# Editing a nanobody against a Rickettsiella DUF2750 protein

The target is a DUF2750 domain-containing protein from Rickettsiella, and the sequence used here may be just one domain of it.

Target sequence: MIVKCNKIISPVTKEDLGDKSLWLVKGNKYVILALDWSSKDGIEAYIQTEHYKEPRFISLNGFEFISQMIPSSWAIKIQELGDEKIITMLPASWSHDGFFEDVENQELKAIELFNKEVEQIYREESII

Starting nanobody (VHH): EVQLVESGGGLVQAGGSLRLSCVASGITVRNAIIAWYRQPPGNERDWVATILGSSTRYADSVKGRFTVSRDNAKNTLYLQMNSLEPEDTATYYCWDEDYNIWGQGTLVTVSS

Predicted starting complex, target first:
């Protein structure tokens, strides 16, 4: 699943950040590693950029889909946090609690699982 | 509410060192994309350094002299400034991209 960045919209202020973004670049294409929907915030994508090791969830407002192919490794995770419903599509090996925190903390097993699935997704999109 | 508060500015001689702090509240700095900017007197704000997770980037003018770091337990970012030059004289701000929010700034004056 691939998106092209046409505008960089702050998920909080809803403003067009223009050229102020520290990690996204207008006109660039990005591979979606996970897709998140919440009843509160709508659709967000988990994206990794060239200059930063850690991926982030970002609003898809201002993006256009280039490919809507679903990665073969994705499973669906359904959560309720208070009165908010959350649906996440992500590699099944990432679905356990604390996985994203473990990646942030550079835990060796989490990094190995992260990199394995990223490589597989990139292969399926014919990037590598 | 989300706030960023810079501190640690002051007067320093050329060649000296100074460490700035950016204390965040209402957000967790662990997952944030946050940058240091500086505004020299009478000029626009210029990008200095960015941190996202364990990744850091620097403007060419400060590379090798400045180091950005994060203390997740204190919810604080640091800018370590070494080998300071009079051209580093500015008000230094931290900025969070997601919230599009600035701190109030801390003044650094580098005397020759």
């Amino acid at each position: 699943m691939i998106v092209k960045c046409n505008k960089i919209i702050s998920p909080v202020t809803k403003e067009d950040l223009g050229d102020k973004s520290l990690w996204l670049v207008k006109g660039n294409k990005y591979v979606i590693l996970a897709l998140d929907w919440s009843s509160k915030d709508g659709i967000e994508a988990y994206i990794q950029t060239e200059h930063y090791k850690e991926p982030r969830f970002i609003s898809l407002n201002g993006f256009e889909f280039i490919s809507q192919m679903i990665p073969s490794s994705w499973a669906i995770k359904i959560q309720e946090l208070g009165d908010e419903k959350i649906i996440t599509m992500l590699p099944a090996s990432w679905s356990h609690d604390g996985f994203f925190e473990d990646v942030e903390n550079q835990e060796l097993k989490a990094i190995e699982l992260f990199n394995k699935e990223v490589e597989q997704i990139y292969r399926e999109e014919s990037i590598i | 509410e989300v706030q960023l508060v810079e501190s640690g500015g002051g007067l320093v001689q050329a060649g000296g060192s100074l460490r700035l702090s950016c204390v965040a509240s209402g957000i967790t700095v662990r997952n944030a994309i946050i940058a240091w900017y500086r505004q020299p007197p009478g000029n626009e704000r210029d990008w200095v350094a960015t941190i996202l997770g364990s990744s850091t980037r620097y403007a060419d003018s400060v590379k090798g002299r400045f180091t950005v770091s994060r203390d997740n337990a204190k919810n604080t970012l640091y800018l370590q400034m070494n080998s300071l030059e009079p051209e580093d004289t500015a008000t230094y701000y931290c900025w969070d991209e997601d919230y599009n929010i600035w701190g109030q700034g801390t003044l650094v004056t580098v005397s020759s």

The site is mostly loops: the target's S10 to L17, K20 to W23, and H51 to E54, joined by R56 on a strand and E104 on a helix. Numbering runs sequentially along each chain and follows no antibody scheme.

Every structure and outcome here is a computed prediction, with no assay behind it. Each variant is built on the best design so far, called the parent, and all edits are to the binder.

## 1. L52I/E97R

The binder's L52, in CDR2, packs against the target's Y52 and R56. Its E97, in CDR3, touches target L17 and hydrogen-bonds to S21 and the backbone of L22.

L52I/E97R is a large loss for predicted binding, and no reliable pose emerges. Arginine cannot accept hydrogen bonds as glutamate does, which may be the trouble, but the altered branching at position 52 could also contribute.

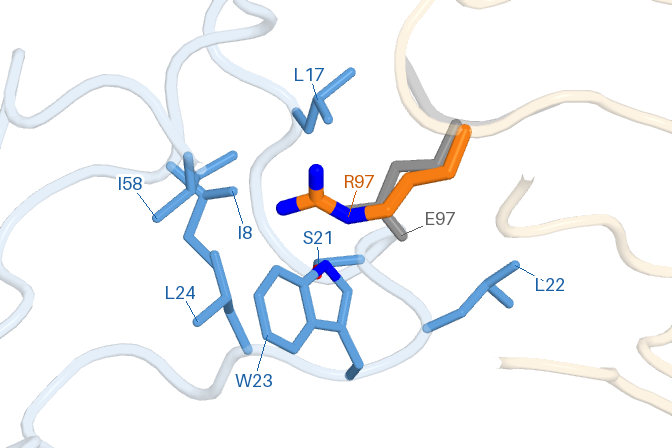
E97R laid onto the parent's pose near target L17, S21 and L22, with the old side chain gray, the new one orange and the target's residues blue. Here and below, any dashes link polar atoms that lie close in one sampled model; the text goes by what most predictions agree on, which may be fewer bonds.

## 2. G53Y/S55H

In CDR2, G53 only grazes the target's E54. Its neighbor S55 rests on target Y52 and hydrogen-bonds to E54 and the K53 backbone.

Relative to the parent, G53Y/S55H seems to strongly disfavor complex formation. The model cannot place the binder with confidence. Two rings replacing two small residues may crowd the loop, though their effects cannot be separated.

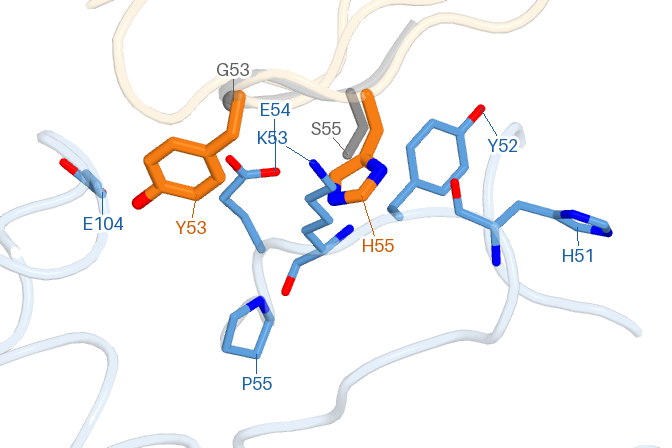
G53Y/S55H laid onto the parent's pose beside target Y52, K53 and E54.

## 3. I33R

I33, in CDR1, lies against the target's L22, W23 and R56.

With I33R, the binder is predicted to hold the target far less firmly, and has no dependable pose. The likely problem is a long, charged side chain on a greasy patch, close to the target's own positive R56.

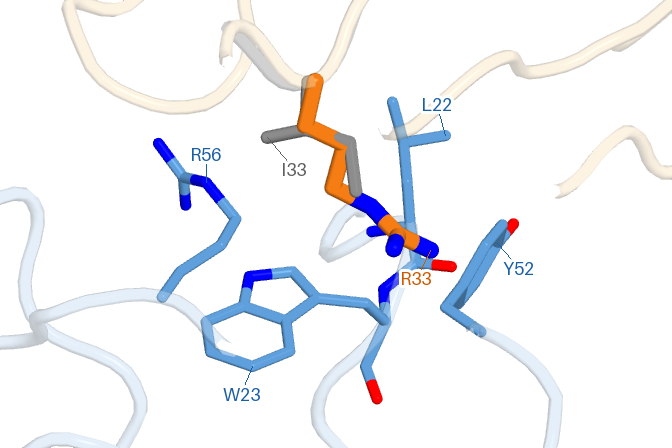
I33R laid onto the parent's pose among target L22, W23 and R56.

## 4. A35G

A35, at the end of CDR1, packs its methyl group against the target's L22.

Computationally, the binder carrying A35G binds favorably compared with the parent. Glycine hardly reaches L22, but the binder's W95 picks up a contact with target L17. Removing the methyl may let the two surfaces settle together more comfortably. This variant becomes the parent.

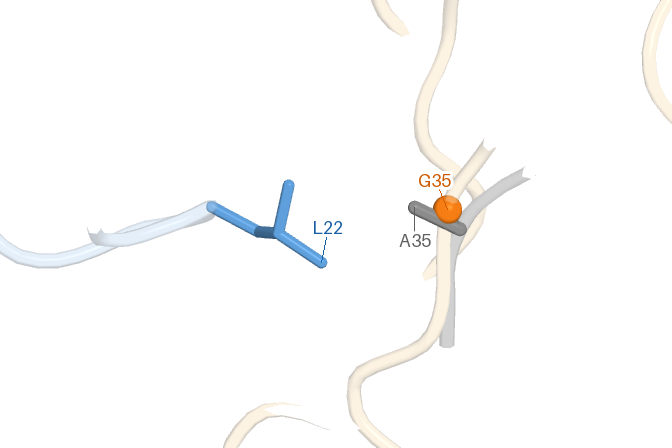
A35G next to target L22.

## 5. G53E

This edit gives a side chain to G53, the CDR2 glycine that brushes the target's E54.

Predicted affinity for the G53E variant goes down sharply, with no convincing pose. Repulsion from target E54 is plausible. Given the earlier variant containing G53Y, the loop may also need glycine's small size or backbone freedom.

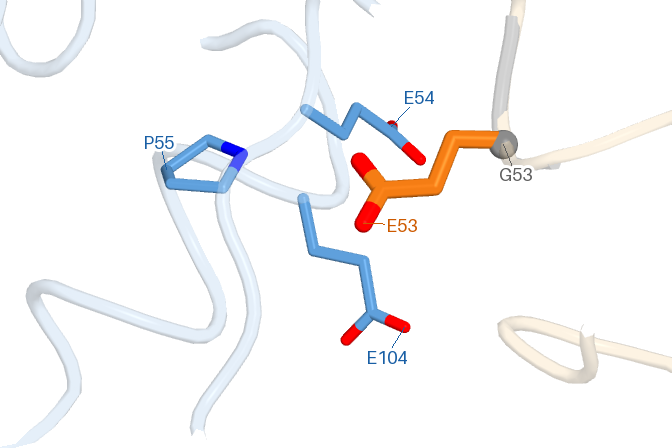
G53E laid onto the parent's pose near target E54, P55 and E104.

## 6. Y99S

Y99, in CDR3, covers the target's V12.

Y99S is a large loss for computed binding, leaving the binder's position uncertain. Serine is probably too short and polar to replace a ring lying over a valine. A residue with a single packing partner can evidently matter a great deal.

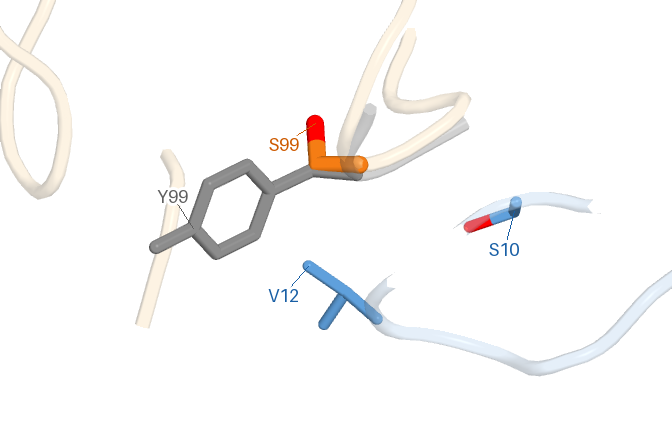
Y99S laid onto the parent's pose beside target S10 and V12.

## 7. R30E/D98S

In the current parent, CDR1's R30 makes only glancing contact with the target's E104 and N105. CDR3's D98 packs on target P11, forms a backbone hydrogen bond with S10 and makes a salt bridge with R56.

Relative to the parent, R30E/D98S seems to favor complex formation in the model. S98 keeps the S10 and P11 contacts but gives up the salt bridge, and E30 sits near the like-charged target E104. Elsewhere, binder L52 gains packing on R56, while binder S55 loses its bond to the target's K53 backbone.

The charge changes look unhelpful, so the contacts do not readily explain the gain. Releasing R56 might let it settle against the binder's L52, but neither edit can be credited alone. Both are carried into the new parent.

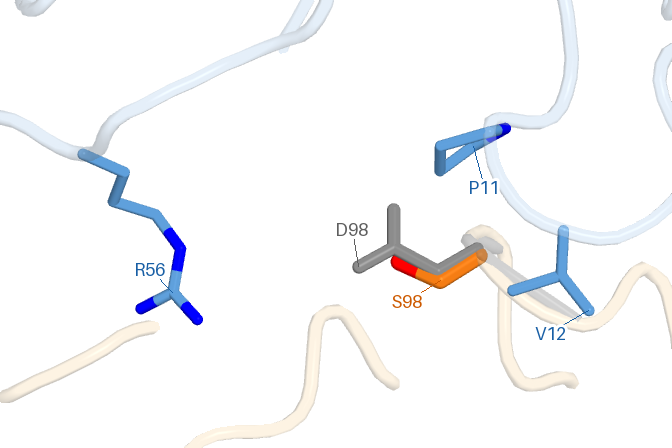
D98S with target P11, V12 and R56.

## 8. N100D

N100, in CDR3, hydrogen-bonds to the target's E15 and packs against L17.

With N100D, the modelled binder holds the target less firmly. The L17 contact survives, but the bond to E15 disappears. Aspartate has nearly asparagine's shape, yet it swaps a hydrogen-bond donor for a negative charge, probably a poor partner for glutamate.

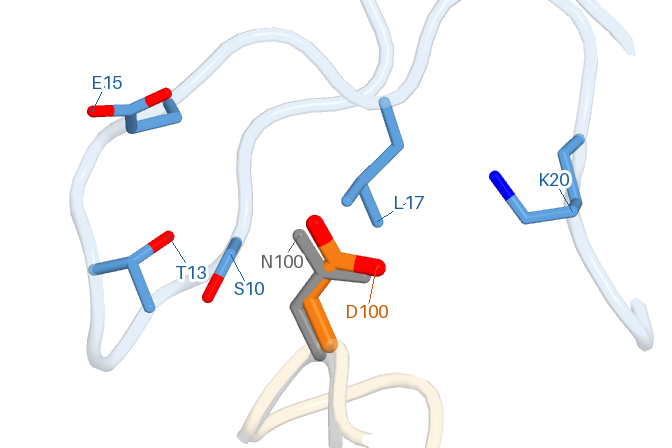
N100D near target E15, L17 and K20.

## 9. S55Q/E97H

The binder's S55 now simply rests on target Y52. Its E97 hydrogen-bonds to the target's S21 and L22 backbone.

Computationally, the binder carrying S55Q/E97H binds unfavorably compared with the parent. It also adopts a different pose: Q55 bonds to the backbone of target T49, while H97 bonds to the E125 backbone and packs on S126 and I127. Losing E97's anchoring bonds could explain the move, although S55Q may share responsibility.

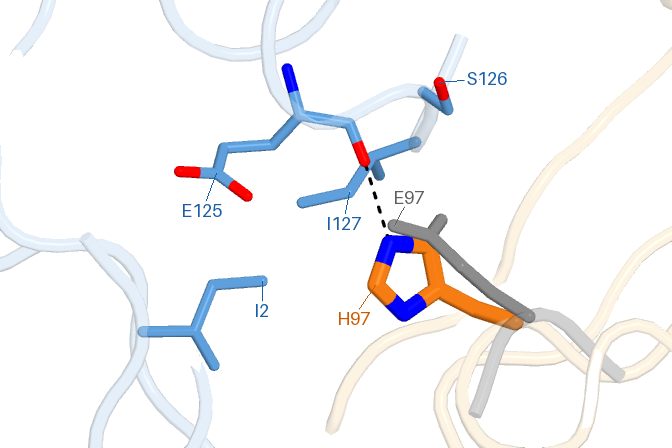
E97H near target E125, S126 and I127, with the old binder laid onto the new pose.

## 10. L52Y/S55N

The binder's L52 nestles among the target's W23, Y52 and R56, and its S55 touches that same tyrosine.

Predicted affinity for the L52Y/S55N variant falls steeply. Yet the new tyrosine keeps leucine's partners, adds packing on target E54 and hydrogen-bonds to the backbone of E54, P55 and R56. The binder's N55 stays on target Y52 and also bonds to E54.

These extra contacts do not account for the result. Fitting larger polar groups here may cost more in strain and lost hydration than the new bonds return.

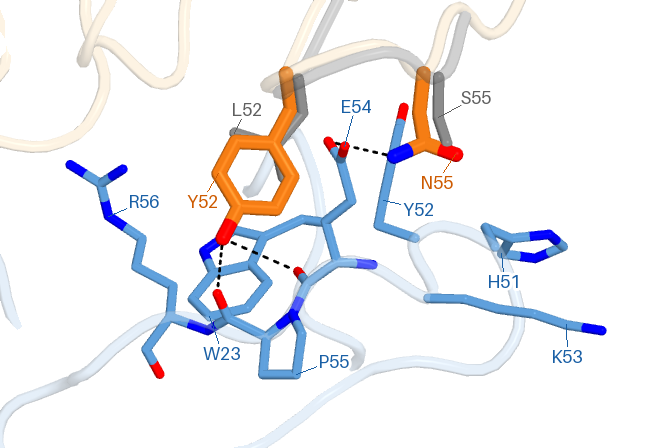
L52Y/S55N among target W23, Y52, E54, P55 and R56.

## 11. T50M

T50, in CDR2, touches both L22 and Y52 of the target.

T50M is a loss for predicted binding. Methionine keeps the contact with L22 but loses the one with Y52. Short, branched threonine apparently fits between the two better than a longer, flexible chain.

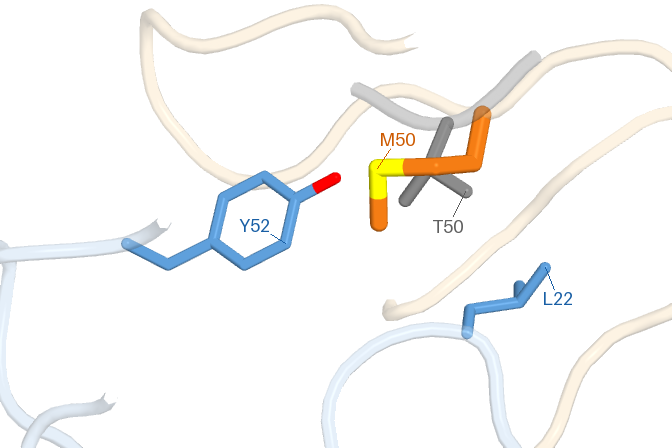
T50M with target L22 and Y52.

## 12. L52W

This time the binder's L52 changes alone, in its niche among target W23, Y52 and R56.

Relative to the parent, L52W is predicted to heavily disfavor complex formation, and no trustworthy pose is found. Tryptophan is probably too bulky. Together with the variants containing isoleucine and tyrosine, this suggests that leucine's particular shape matters.

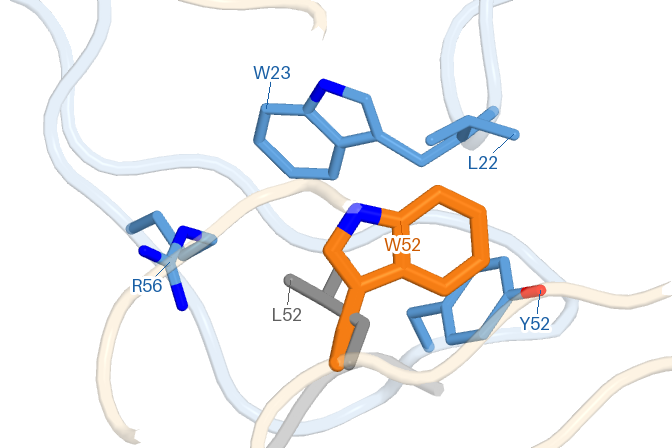
L52W laid onto the parent's pose among target W23, Y52 and R56.

## 13. N31S

In this parent, CDR1's N31 uses its backbone to hydrogen-bond to the target's R56.

With N31S, the binder is expected to hold the target about as firmly. Serine makes the same bond, which likely explains the tolerance: a backbone contact need not depend on the side chain. With no clear gain, the parent keeps N31.

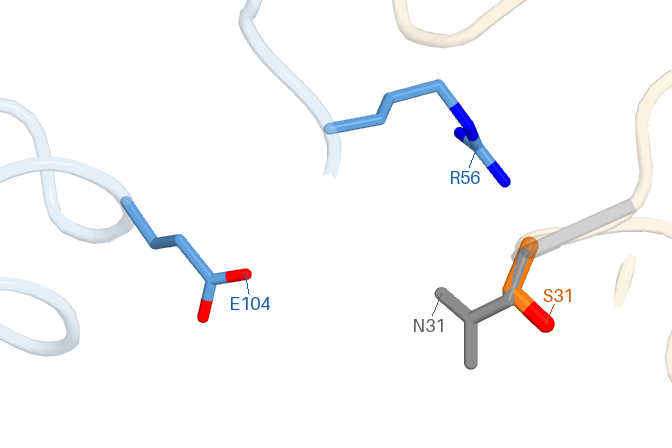
N31S near target R56 and E104.

## 14. I33W/S98Y

The binder's I33 packs against target L22 and W23. Its S98 touches target P11 and makes a backbone hydrogen bond with S10.

Computationally, the binder carrying I33W/S98Y binds very unfavorably compared with the parent, and its placement is unreliable. Either large ring could prevent a close approach. Crowding at position 33 would fit the I33R result, but this pair cannot establish it.

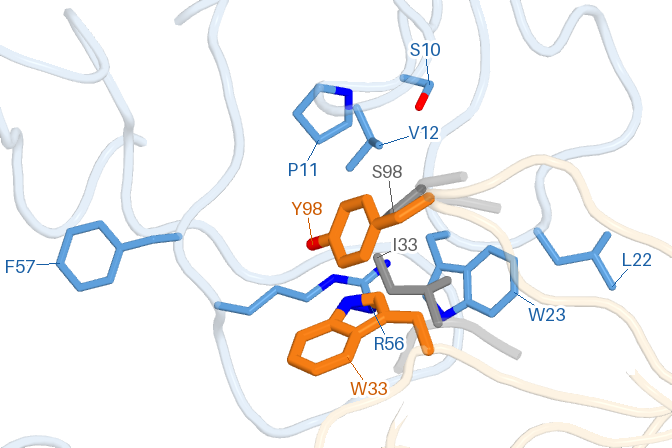
I33W/S98Y with target S10, P11, L22, W23 and R56.

## 15. S98N

Here S98 changes alone, at its contact with the target's S10 and P11.

Predicted affinity for the S98N variant stays about the same. Asparagine preserves both the backbone bond to S10 and the packing on P11, so either small, neutral, polar residue seems to serve. The parent keeps serine.

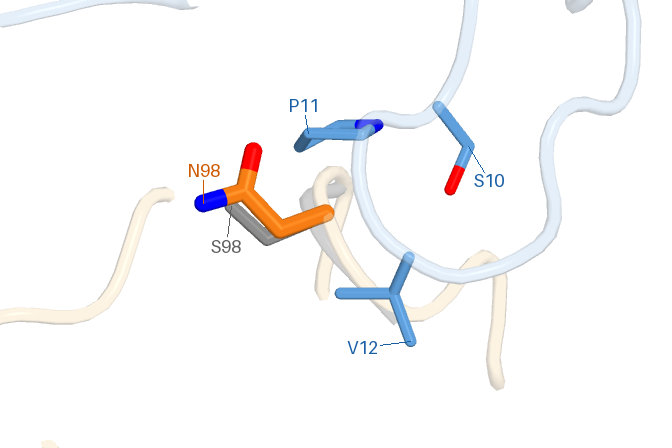
S98N beside target S10, P11 and V12.

## 16. G35V/S98V

The binder's G35 is only just within reach of target L22, while its S98 sits against S10 and P11.

G35V/S98V is a large loss for modelled binding, with no well-defined complex. Since glycine outperformed alanine at position 35, valine may well crowd L22. A branched side chain at position 98 could also disturb CDR3, so the cause remains open.

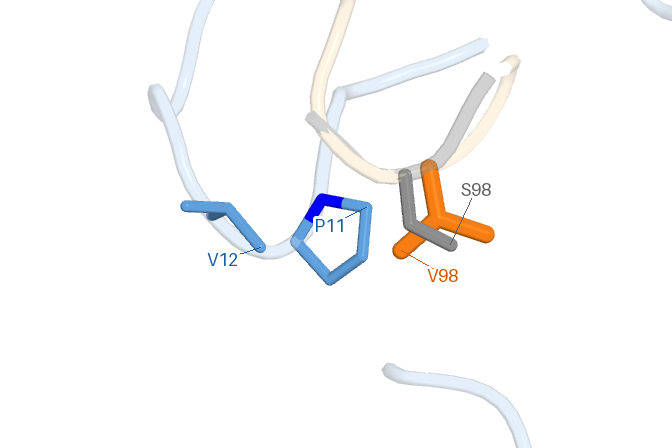
S98V laid onto the parent's pose near target P11 and V12.

## 17. T50W

This edit puts an indole ring in place of T50, which bridges the target's L22 and Y52.

Relative to the parent, T50W seems to strongly disfavor complex formation, and the prediction yields no credible pose. The loss exceeds that of T50M, as one would expect if this space has little room for anything larger than threonine.

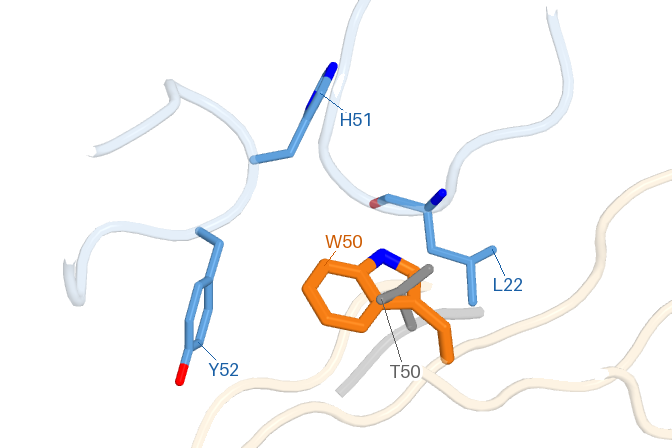
T50W with target L22, H51 and Y52.

## 18. R57F

The binder's R57, in CDR2, lies along the target's H51 and Y52.

With R57F, the binder is predicted to hold the target much less firmly, and it has no confident placement. Arginine can bend to lay its flat, charged tip against aromatic rings. Phenylalanine may lack the reach or charge to do the same job.

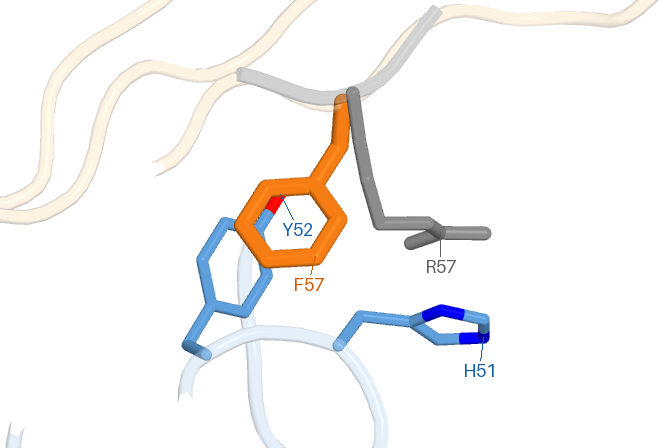
R57F laid onto the parent's pose beside target H51 and Y52.

## The best design

The best design is the variant from step 7, carrying R30E/A35G/D98S. Its predicted binding is far better than that of the starting nanobody, and its interface is modelled with confidence.

Final sequence: EVQLVESGGGLVQAGGSLRLSCVASGITVENAIIGWYRQPPGNERDWVATILGSSTRYADSVKGRFTVSRDNAKNTLYLQMNSLEPEDTATYYCWDESYNIWGQGTLVTVSS

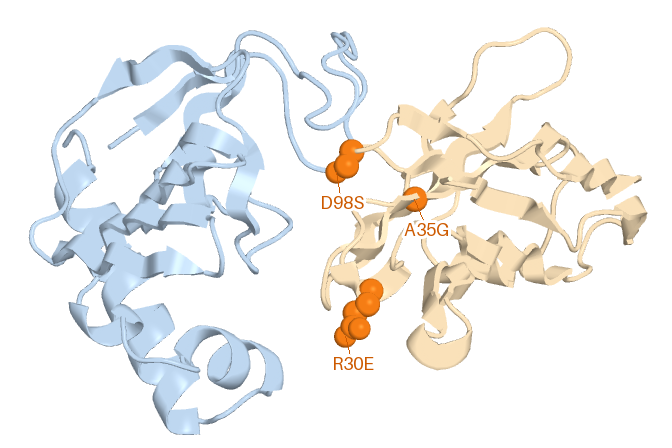
The whole final complex, with the target pale blue, the binder pale orange and the side chains that differ from the start as orange spheres.

## What this target wants

The predictions favor a close fit of modestly sized side chains around the target's L22, W23 and Y52. On the binder, that means isoleucine at 33, glycine at 35, threonine at 50 and leucine at 52. The binder's Y37, W95 and W102, never edited, add packing across target L17, K20 and L22.

In CDR2, the predictions favor glycine at 53 and arginine at 57, the latter against target H51 and Y52. Binder S54 bonds to target E54, and small S55 is the safest choice beside it, though its replacements all came paired with other edits.

In CDR3, they favor tyrosine at 99 over target V12 and a neutral hydrogen-bond donor at 100 facing E15. Glutamate at 97 appears to anchor the loop to target S21 and L22, although it too was only changed in pairs. Binder positions 31 and 98, which bond through their backbones, accept either serine or asparagine. The case for E30 rests solely on its pairing with S98.

The things to avoid are extra bulk around target L22 and Y52, arginine at binder position 33, and acids at binder positions 53 and 100. Extra contacts alone are a poor guide: on this surface, the computed gains come with smaller side chains.